Mutating a minibinder against a MaoC-like protein

The starting design is a helical, 92-residue minibinder that sits across a loop-rich surface of its target, a MaoC-like domain-containing protein from Burkholderiales. All structures and binding effects here are computed, and none has been tested experimentally.

Target sequence: MSTPVRFDDIQIGAKWRSTGRTLTEADLHDACMSSGDWHPIHADVEYARKTPLGQRIFQGSYGLHIAFGMATKFPELGNAVIAALGFSSWRYLAPLFVGDTVHVEVEIVGKRPTADGERGVVERQIKLVNQSGKVAQDGVSQTLVRRDGGLT

Starting binder sequence: GKVTEEEIKELAKEFAKEKKDPRYDFLDSMNVKFVAETYNDPEFRKLLKAKDADGMIDFMIKKTGGGPHPDLQQYYLLFIDMYQYVDRVVDN

Predicted complex (target, then binder):
């Protein structure tokens, strides 16, 4: 069993990359169902073919959804994690298409103790990167962590 | 003047290369036929010469018919940047 991760030992600049995930027809259908956004640019192949994009695109919010899901496997915080606090930014930089293979890249870009000194907040840059190595979406999230190695 | 599909495809590649901004990388997979037809439309060219971005967005919304959507329209802004480059090259 590894030593519990401590807030003070967390390294700004620590990086990690997930395994890849290919986006499918089922993913796009689920994106429409879960978001409630059935605009024909997401839902109608014949409509999308007649736009300058030429094909359907995922809702921008679906990229955020899957990026945060894939980022749960980030190992650098270990058992120190208490809670997800949210995100301070998220940008849509390029469309996501069916057939794209994406992964996430995560970097610790900041940390600060809480006002009471009992815990810390870690800031992570999260990038959703496609098969060509291009960043399709990115942003910064905040995670609450134990300062002294957790509950033990 | 008017442009062919091949000409606008090449100009879009030049534009993306010069910008060195990953937001334009998707132009490699654009609907070249639609993009050329739009540039060659006299009404669209009038809006482009006037630098009327809202008018160009409305033109593309009407041409596609599905109504406005911010996920789609953010890319229309990027297409407008590319069209402005094309127009500068074609007019010179």
């Amino acid at each position: 069993m590894s030593t519990p991760v401590r807030f003070d030992d967390i390294q700004i600049g620590a990086k990690w990359r997930s395994t890849g995930r290919t986006l499918t027809e089922a993913d796009l259908h689920d994106a429409c169902m879960s978001s409630g956004d059935w605009h024909p640019i997401h839902a109608d192949v014949e409509y999308a073919r007649k736009t300058p994009l030429g094909q359907r695109i995922f809702q921008g919010s679906y990229g955020l959804h899957i990026a945060f899901g894939m980022a749960t496997k980030f190992p650098e915080l270990g058992n120190a994690v208490i809670a997800a606090l949210g995100f301070s930014s998220w940008r849509y930089l390029a469309p996501l298409f069916v057939g794209d293979t994406v992964h996430v890249e995560v970097e610790i870009v900041g940390k600060r103790p809480t006002a009471d000194g009992e815990r810390g907040v870690v800031e992570r840059q999260i990038k959703l990167v496609n098969q060509s190595g291009k960043v399709a979406q990115d942003g910064v999230s905040q995670t609450l962590v134990r300062r002294d190695g957790g509950l033990t | 003047g008017k442009v062919t599909e091949e000409e606008i495809k090449e100009l879009a590649k030049e534009f993306a290369k010069e910008k060195k901004d990953p937001r334009y990388d998707f132009l490699d997979s654009m609907n070249v036929k639609f993009v050329a037809e739009t540039y060659n439309d006299p009404e669209f060219r009038k809006l482009l010469k006037a630098k009327d971005a809202d008018g160009m967005i409305d033109f593309m919304i009407k041409k596609t018919g599905g109504g406005p959507h911010p996920d789609l329209q953010q890319y229309y802004l990027l297409f407008i940047d590319m069209y402005q480059y094309v127009d500068r090259v074609v007019d010179n």

The binder's Asn31, Phe34, Val35, Tyr76 and Phe79 gather around the target's Pro52, while its Phe26, Leu72 and Tyr75 cover the neighboring Leu53. On one flank, the binder loop bearing His69 meets the target's Asp37 and His39. On the other, binder helix 2 reaches the target's Leu93 and Lys134.

1. Carrying Met30Tyr/Asn31Trp/Pro68Leu, the binder is probably much weaker than the starting design, which remains the running best. The variant has no reliable modeled position, so its contacts are unknown. Met30 and Pro68 only graze the target, but Asn31 hydrogen-bonds to the backbone of the target's Arg49, Thr51 and Pro52. Replacing that small amide with a bulky indole is a plausible cause, though not an isolated one.

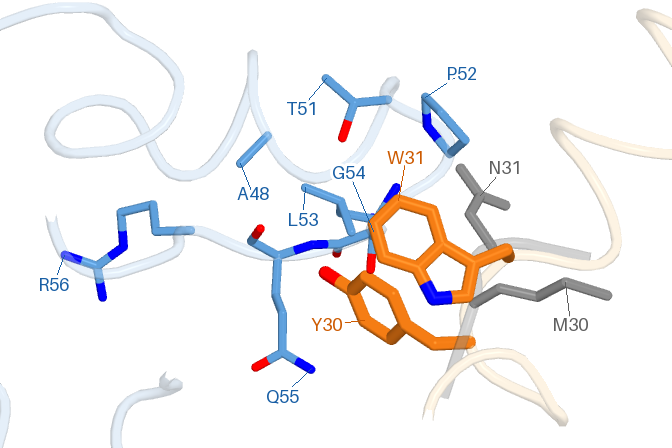
Asn31Trp and Met30Tyr, laid onto the earlier design's pose near target Thr51 to Arg56, with old side chains gray, new ones orange and target residues blue. Here and below, any dashes link polar atoms that lie close in one sampled model; only those that persist from model to model count as bonds in the text.

2. The Phe26Leu/Met30Glu/Tyr75Trp variant's affinity probably sinks far below the running best. Again the model cannot place it with confidence. Phe26 and Tyr75 both lie against the target's Leu53 and Pro95, and Tyr75 also hydrogen-bonds to the backbone of its Ala94. Reshaping both side chains, with a new charge nearby, may spoil this largely nonpolar fit.

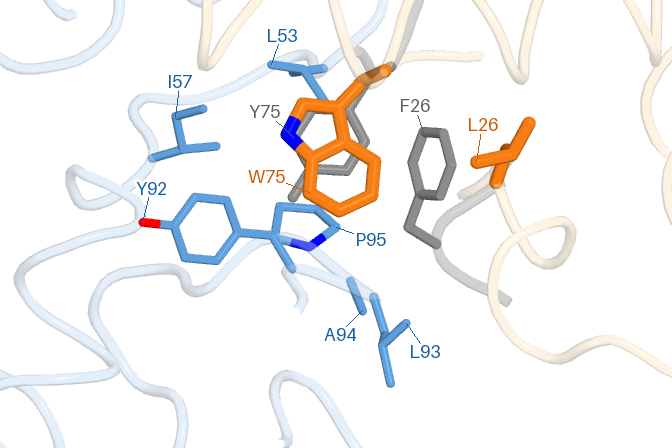
Tyr75Trp and Phe26Leu beside target Leu53, Ile57, Ala94 and Pro95.

3. The Phe34Tyr mutation is predicted to compromise affinity for the target. Either ring, in helix 3, rests against the target's Lys50, Thr51 and Pro52, so the contacts do not explain the loss. Perhaps the added hydroxyl gives up water without finding a partner.

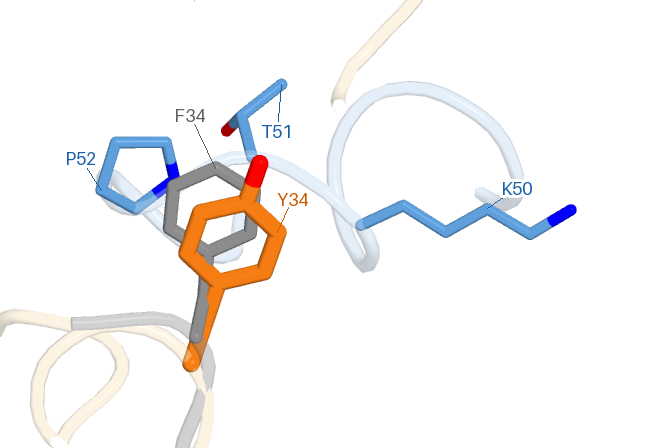
Phe34Tyr beside target Lys50, Thr51 and Pro52.

4. Gly67Leu/Gln74Arg yields a binder expected to grip the target more firmly, and it becomes the running best. Leu67 keeps the loop's backbone hydrogen bond to the target's His39 and adds a side chain against its Tyr47. Where Gln74 only brushes the target's Tyr92, the longer Arg74 lies against it and hydrogen-bonds to its backbone. Nearby, binder Thr64 trades packing against Tyr47 for a backbone hydrogen bond, and Gly66 loses its bond to His39. Either mutation could account for the gain.

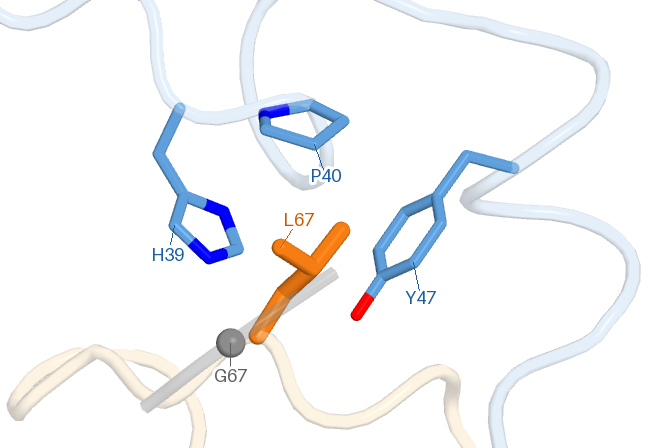
Gly67Leu beside target His39, Pro40 and Tyr47.

5. In the Ser29Thr/Thr64Ser/Leu67Gln variant, the binder's predicted hold on the target is weaker. Position 29 stays peripheral. Gln67 adds contact with the target's Pro40 and a backbone hydrogen bond to its Tyr47, but Ser64 lacks the bond Thr64 makes to that tyrosine. Threonine's methyl group may help seat the end of helix 5.

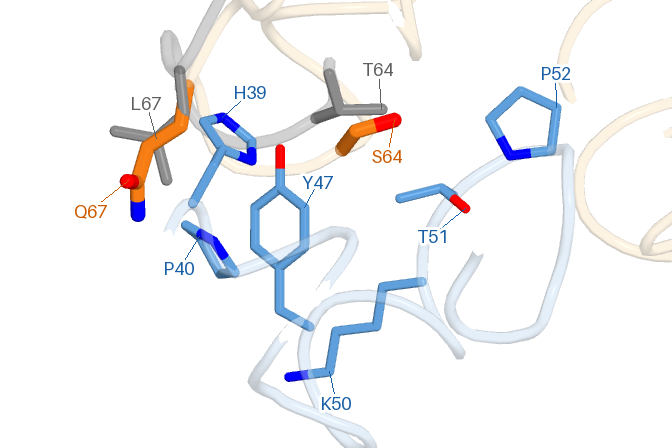
Leu67Gln and Thr64Ser beside target His39, Pro40, Tyr47 and Thr51.

6. Carrying Thr64Gln/His69Ser/Arg74Met, the binder is probably weaker than the running best. Gln64 engages the target's Tyr47 more fully, but Ser69 no longer reaches its Asp37, and Met74 touches its Tyr92 without hydrogen-bonding to the backbone. The lost polar contacts may outweigh what glutamine adds.

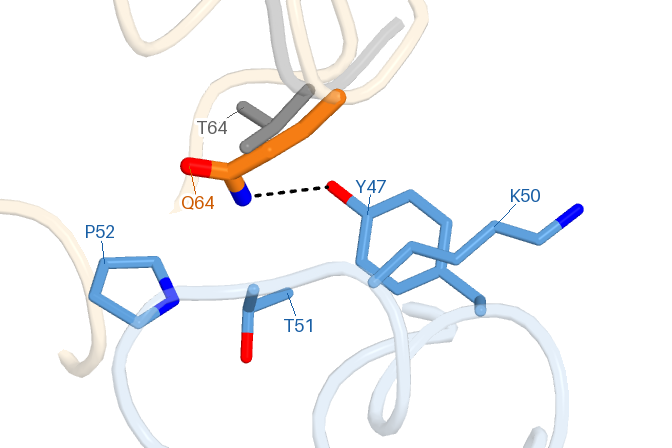
Thr64Gln beside target Tyr47, Lys50, Thr51 and Pro52.

7. The Thr64Ser/Leu67Gln variant's affinity probably falls below the running best. Both positions behave as in step 5, with Ser64 again missing the bond to the target's Tyr47, and binder Asp25 also loses its salt bridge to the target's Lys134. The pair is thus unfavorable without Ser29Thr, although its members remain unseparated.

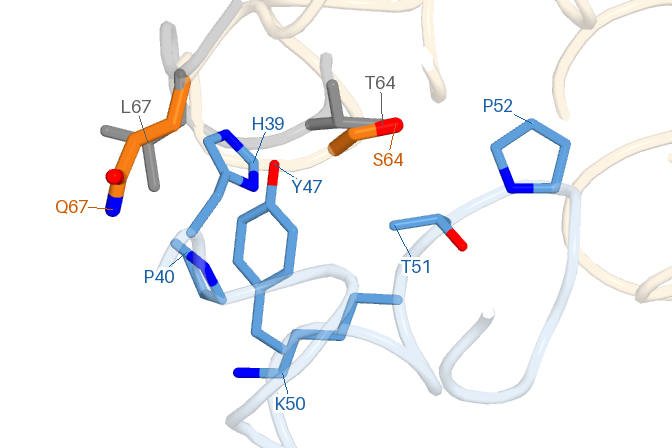
Leu67Gln and Thr64Ser near target His39, Pro40, Tyr47 and Thr51.

8. The Pro22Leu/Phe34Tyr/Phe79Met mutations are predicted to reduce affinity. Leu22 gains contact with the target's Leu93 and Met79 still meets its Pro52, but Tyr34 leaves its Lys50. Binder Phe26 and Leu72 also come away from the target's Leu53, and Tyr75 from its Ile57. The central packing seems to loosen, and Phe34Tyr is already unfavorable alone.

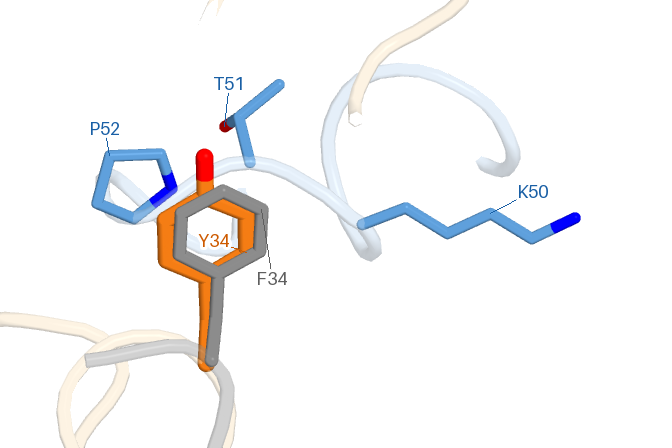
Phe34Tyr near target Lys50, Thr51 and Pro52.

9. Ser29Thr/Leu67Gln/Leu78Thr yields a binder predicted to grip more firmly, and all three mutations carry forward. The mutated sites explain little: Thr29 remains marginal, Thr78 has no persistent target contact, and Gln67 keeps the backbone bond to the target's His39 while leaving its Tyr47. The gain may come from helix 2 resettling, as Pro22 meets the target's Leu93, Phe26 reaches its Ala94, and Asp28 takes over the Lys134 salt bridge from Asp25. This points to Thr64Ser as the liability in steps 5 and 7, unless Leu78Thr is compensating here.

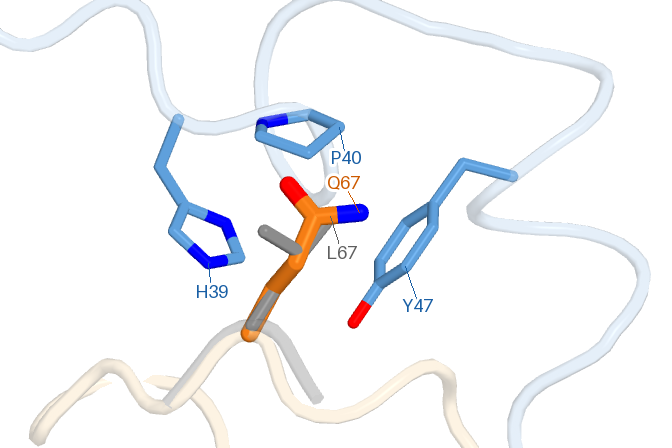
Leu67Gln beside target His39, Pro40 and Tyr47.

10. In the Arg74Lys variant, the binder's modeled hold is weaker. Lysine keeps the charge and the hydrogen bond to the target's Tyr92 backbone, and rests against that residue, but binder Tyr75 loses touch with the target's Ile57. Arginine's broad guanidinium group may position helix 6 better, since charge alone appears insufficient.

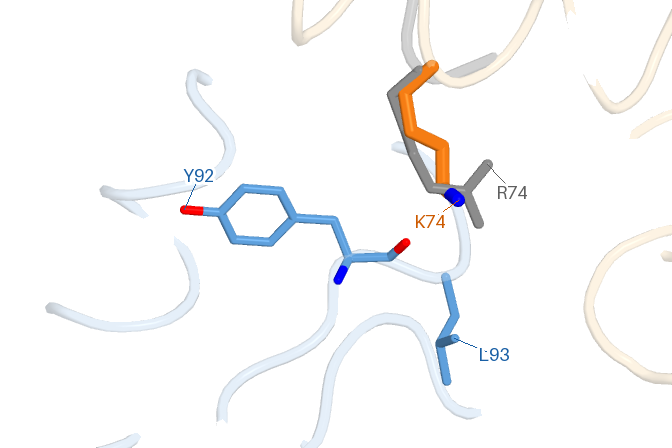
Arg74Lys beside target Tyr92 and Leu93.

11. Carrying Leu72Tyr/Arg74Leu, the binder is probably far weaker than the running best. Tyr72 keeps leucine's contacts with the target's Ile41 and Leu53, reaches its His39 and hydrogen-bonds to its Tyr47. However, Leu74's side chain cannot bond to the target's Tyr92 backbone. Binder Thr64 and Tyr75 lose their bonds to Tyr47 and Ala94, and Asp28 its salt bridge. The larger ring may be wedging the surfaces apart.

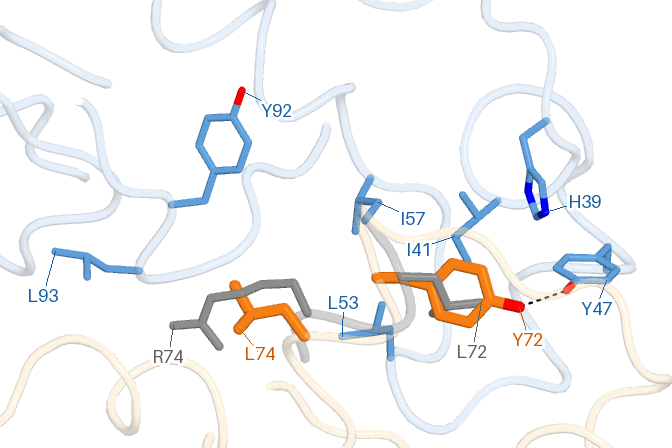
Leu72Tyr and Arg74Leu among target His39, Ile41, Tyr47, Leu53 and Tyr92.

12. The Thr29Val/His69Tyr variant's affinity probably drops far below the running best. Val29 settles against the target's Phe97, and Tyr69 keeps a hydrogen bond to its Asp37 while adding one to its His42. Yet the backbones of binder Thr64 and Gln67 lose their bonds to the target's Tyr47 and His39, and Asp71 leaves His42. Tyrosine may be too long, making its own contacts at its neighbors' expense.

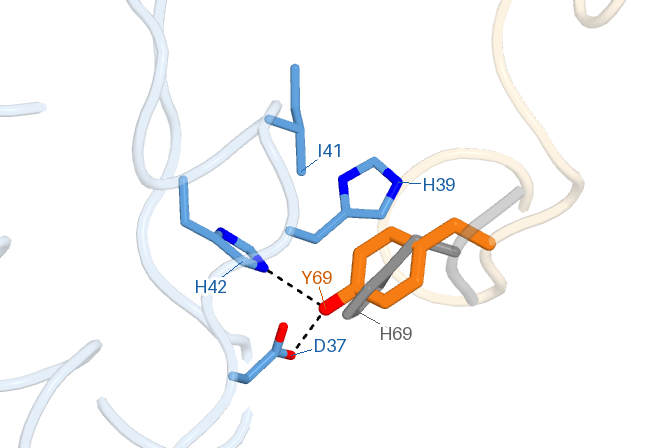
His69Tyr beside target Asp37, His39, Ile41 and His42.

13. The Asp25Asn mutation is predicted to boost affinity, giving a new running best. Both residues lie against the target's Lys134 and hydrogen-bond to it through their backbone, and binder Phe79 now also reaches the target's Leu53. The local contacts offer no clear reason. With Asp28 supplying the salt bridge, a neutral amide may be cheaper to bury than another carboxylate.

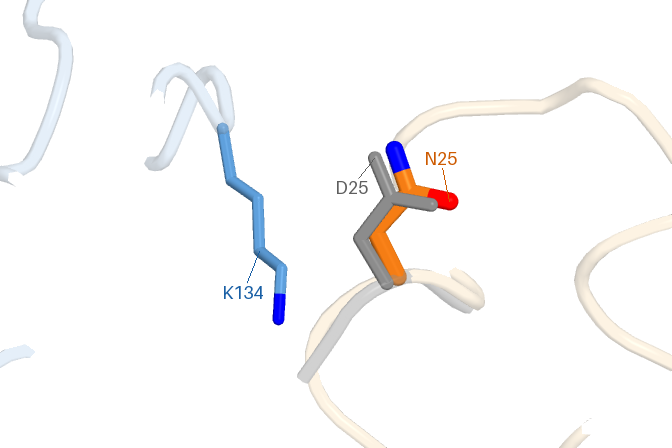
Asp25Asn beside target Lys134.

14. Asn31Leu/Phe79Tyr yields a binder expected to grip much less firmly. Leu31 retains the backbone-to-backbone bond with the target's Pro52 but cannot replace the amide's bonds to the Arg49 and Thr51 backbone. Tyr79 loses the target's Leu53, and binder Val35 leaves Pro52. Together with step 1, this suggests that the target loop needs a small polar partner, although Asn31 is never changed alone.

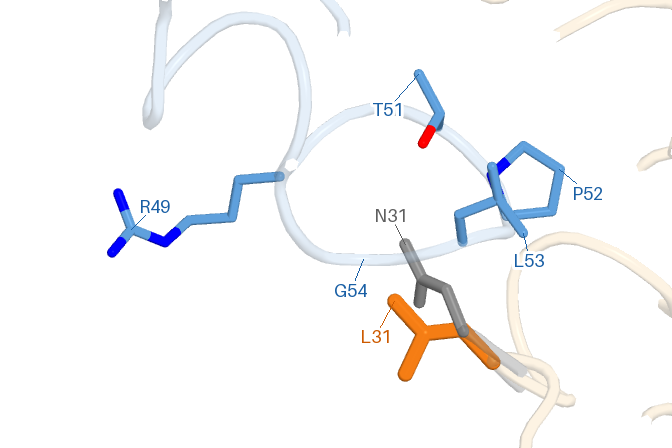
Asn31Leu beside target Arg49, Thr51, Pro52 and Gly54.

15. In the Phe34Ile/His69Lys/Arg74Gln variant, the binder's predicted hold is much weaker. Ile34 touches the same target residues as phenylalanine, and Lys69 forms a salt bridge with the target's Asp37 and bonds to its His42. But Gln74 lacks the bond to the target's Tyr92 backbone, while binder Asn31 and Thr64 lose theirs to Thr51 and Tyr47. The new charge pair apparently cannot repay these losses.

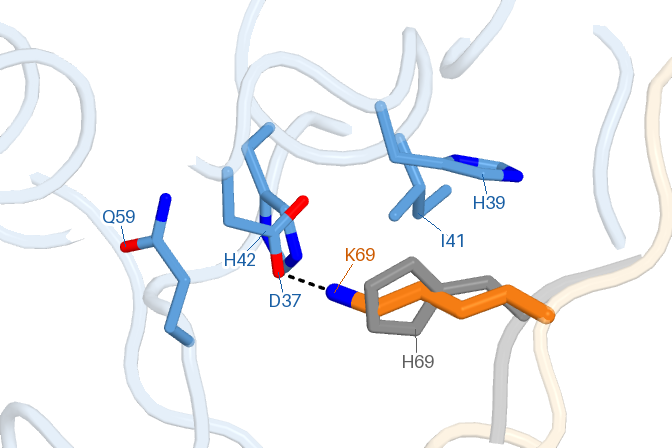
His69Lys beside target Asp37, His39, His42 and Gln59.

The best design overall comes from step 13 and differs from the start by Asp25Asn/Ser29Thr/Gly67Gln/Gln74Arg/Leu78Thr. Its interface is modeled with confidence, and it is predicted to bind far better than the starting design.

Final binder sequence: GKVTEEEIKELAKEFAKEKKDPRYNFLDTMNVKFVAETYNDPEFRKLLKAKDADGMIDFMIKKTGGQPHPDLQRYYLTFIDMYQYVDRVVDN

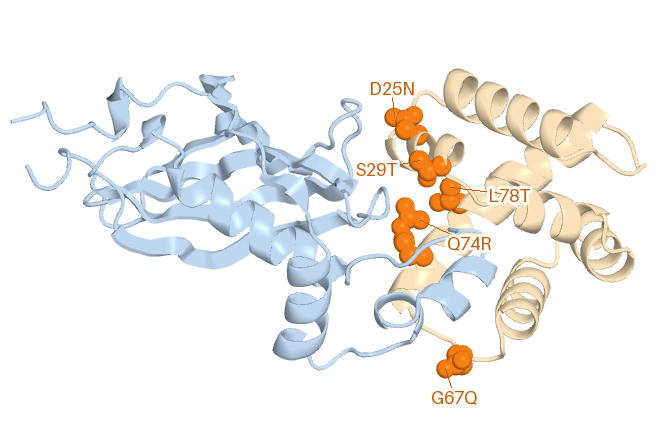
The final complex, with the target pale blue, the binder pale orange and side chains that differ from the start as orange spheres.

The predictions favor a close, largely nonpolar fit around the target's Pro52, Leu53 and Pro95, supplied by binder Phe26, Phe34, Val35, Leu72, Tyr75, Tyr76 and Phe79. Around it, they favor precise hydrogen bonds from binder to target: Asn31 to the Arg49 and Thr51 backbone, Thr64 to Tyr47, the backbone at 67 to His39, His69 to Asp37, and Arg74 and Tyr75 to the Tyr92 and Ala94 backbone. Near the target's Lys134, they prefer neutral Asn25 alongside charged Asp28.

Single mutations argue against tyrosine at binder position 34 and lysine at 74. Combined mutations argue, less directly, against hydrophobic residues at 31, serine at 64, and bulkier or longer side chains at 69 and 72. In these models, new contacts are not worth having when they displace the hydrogen bonds around them.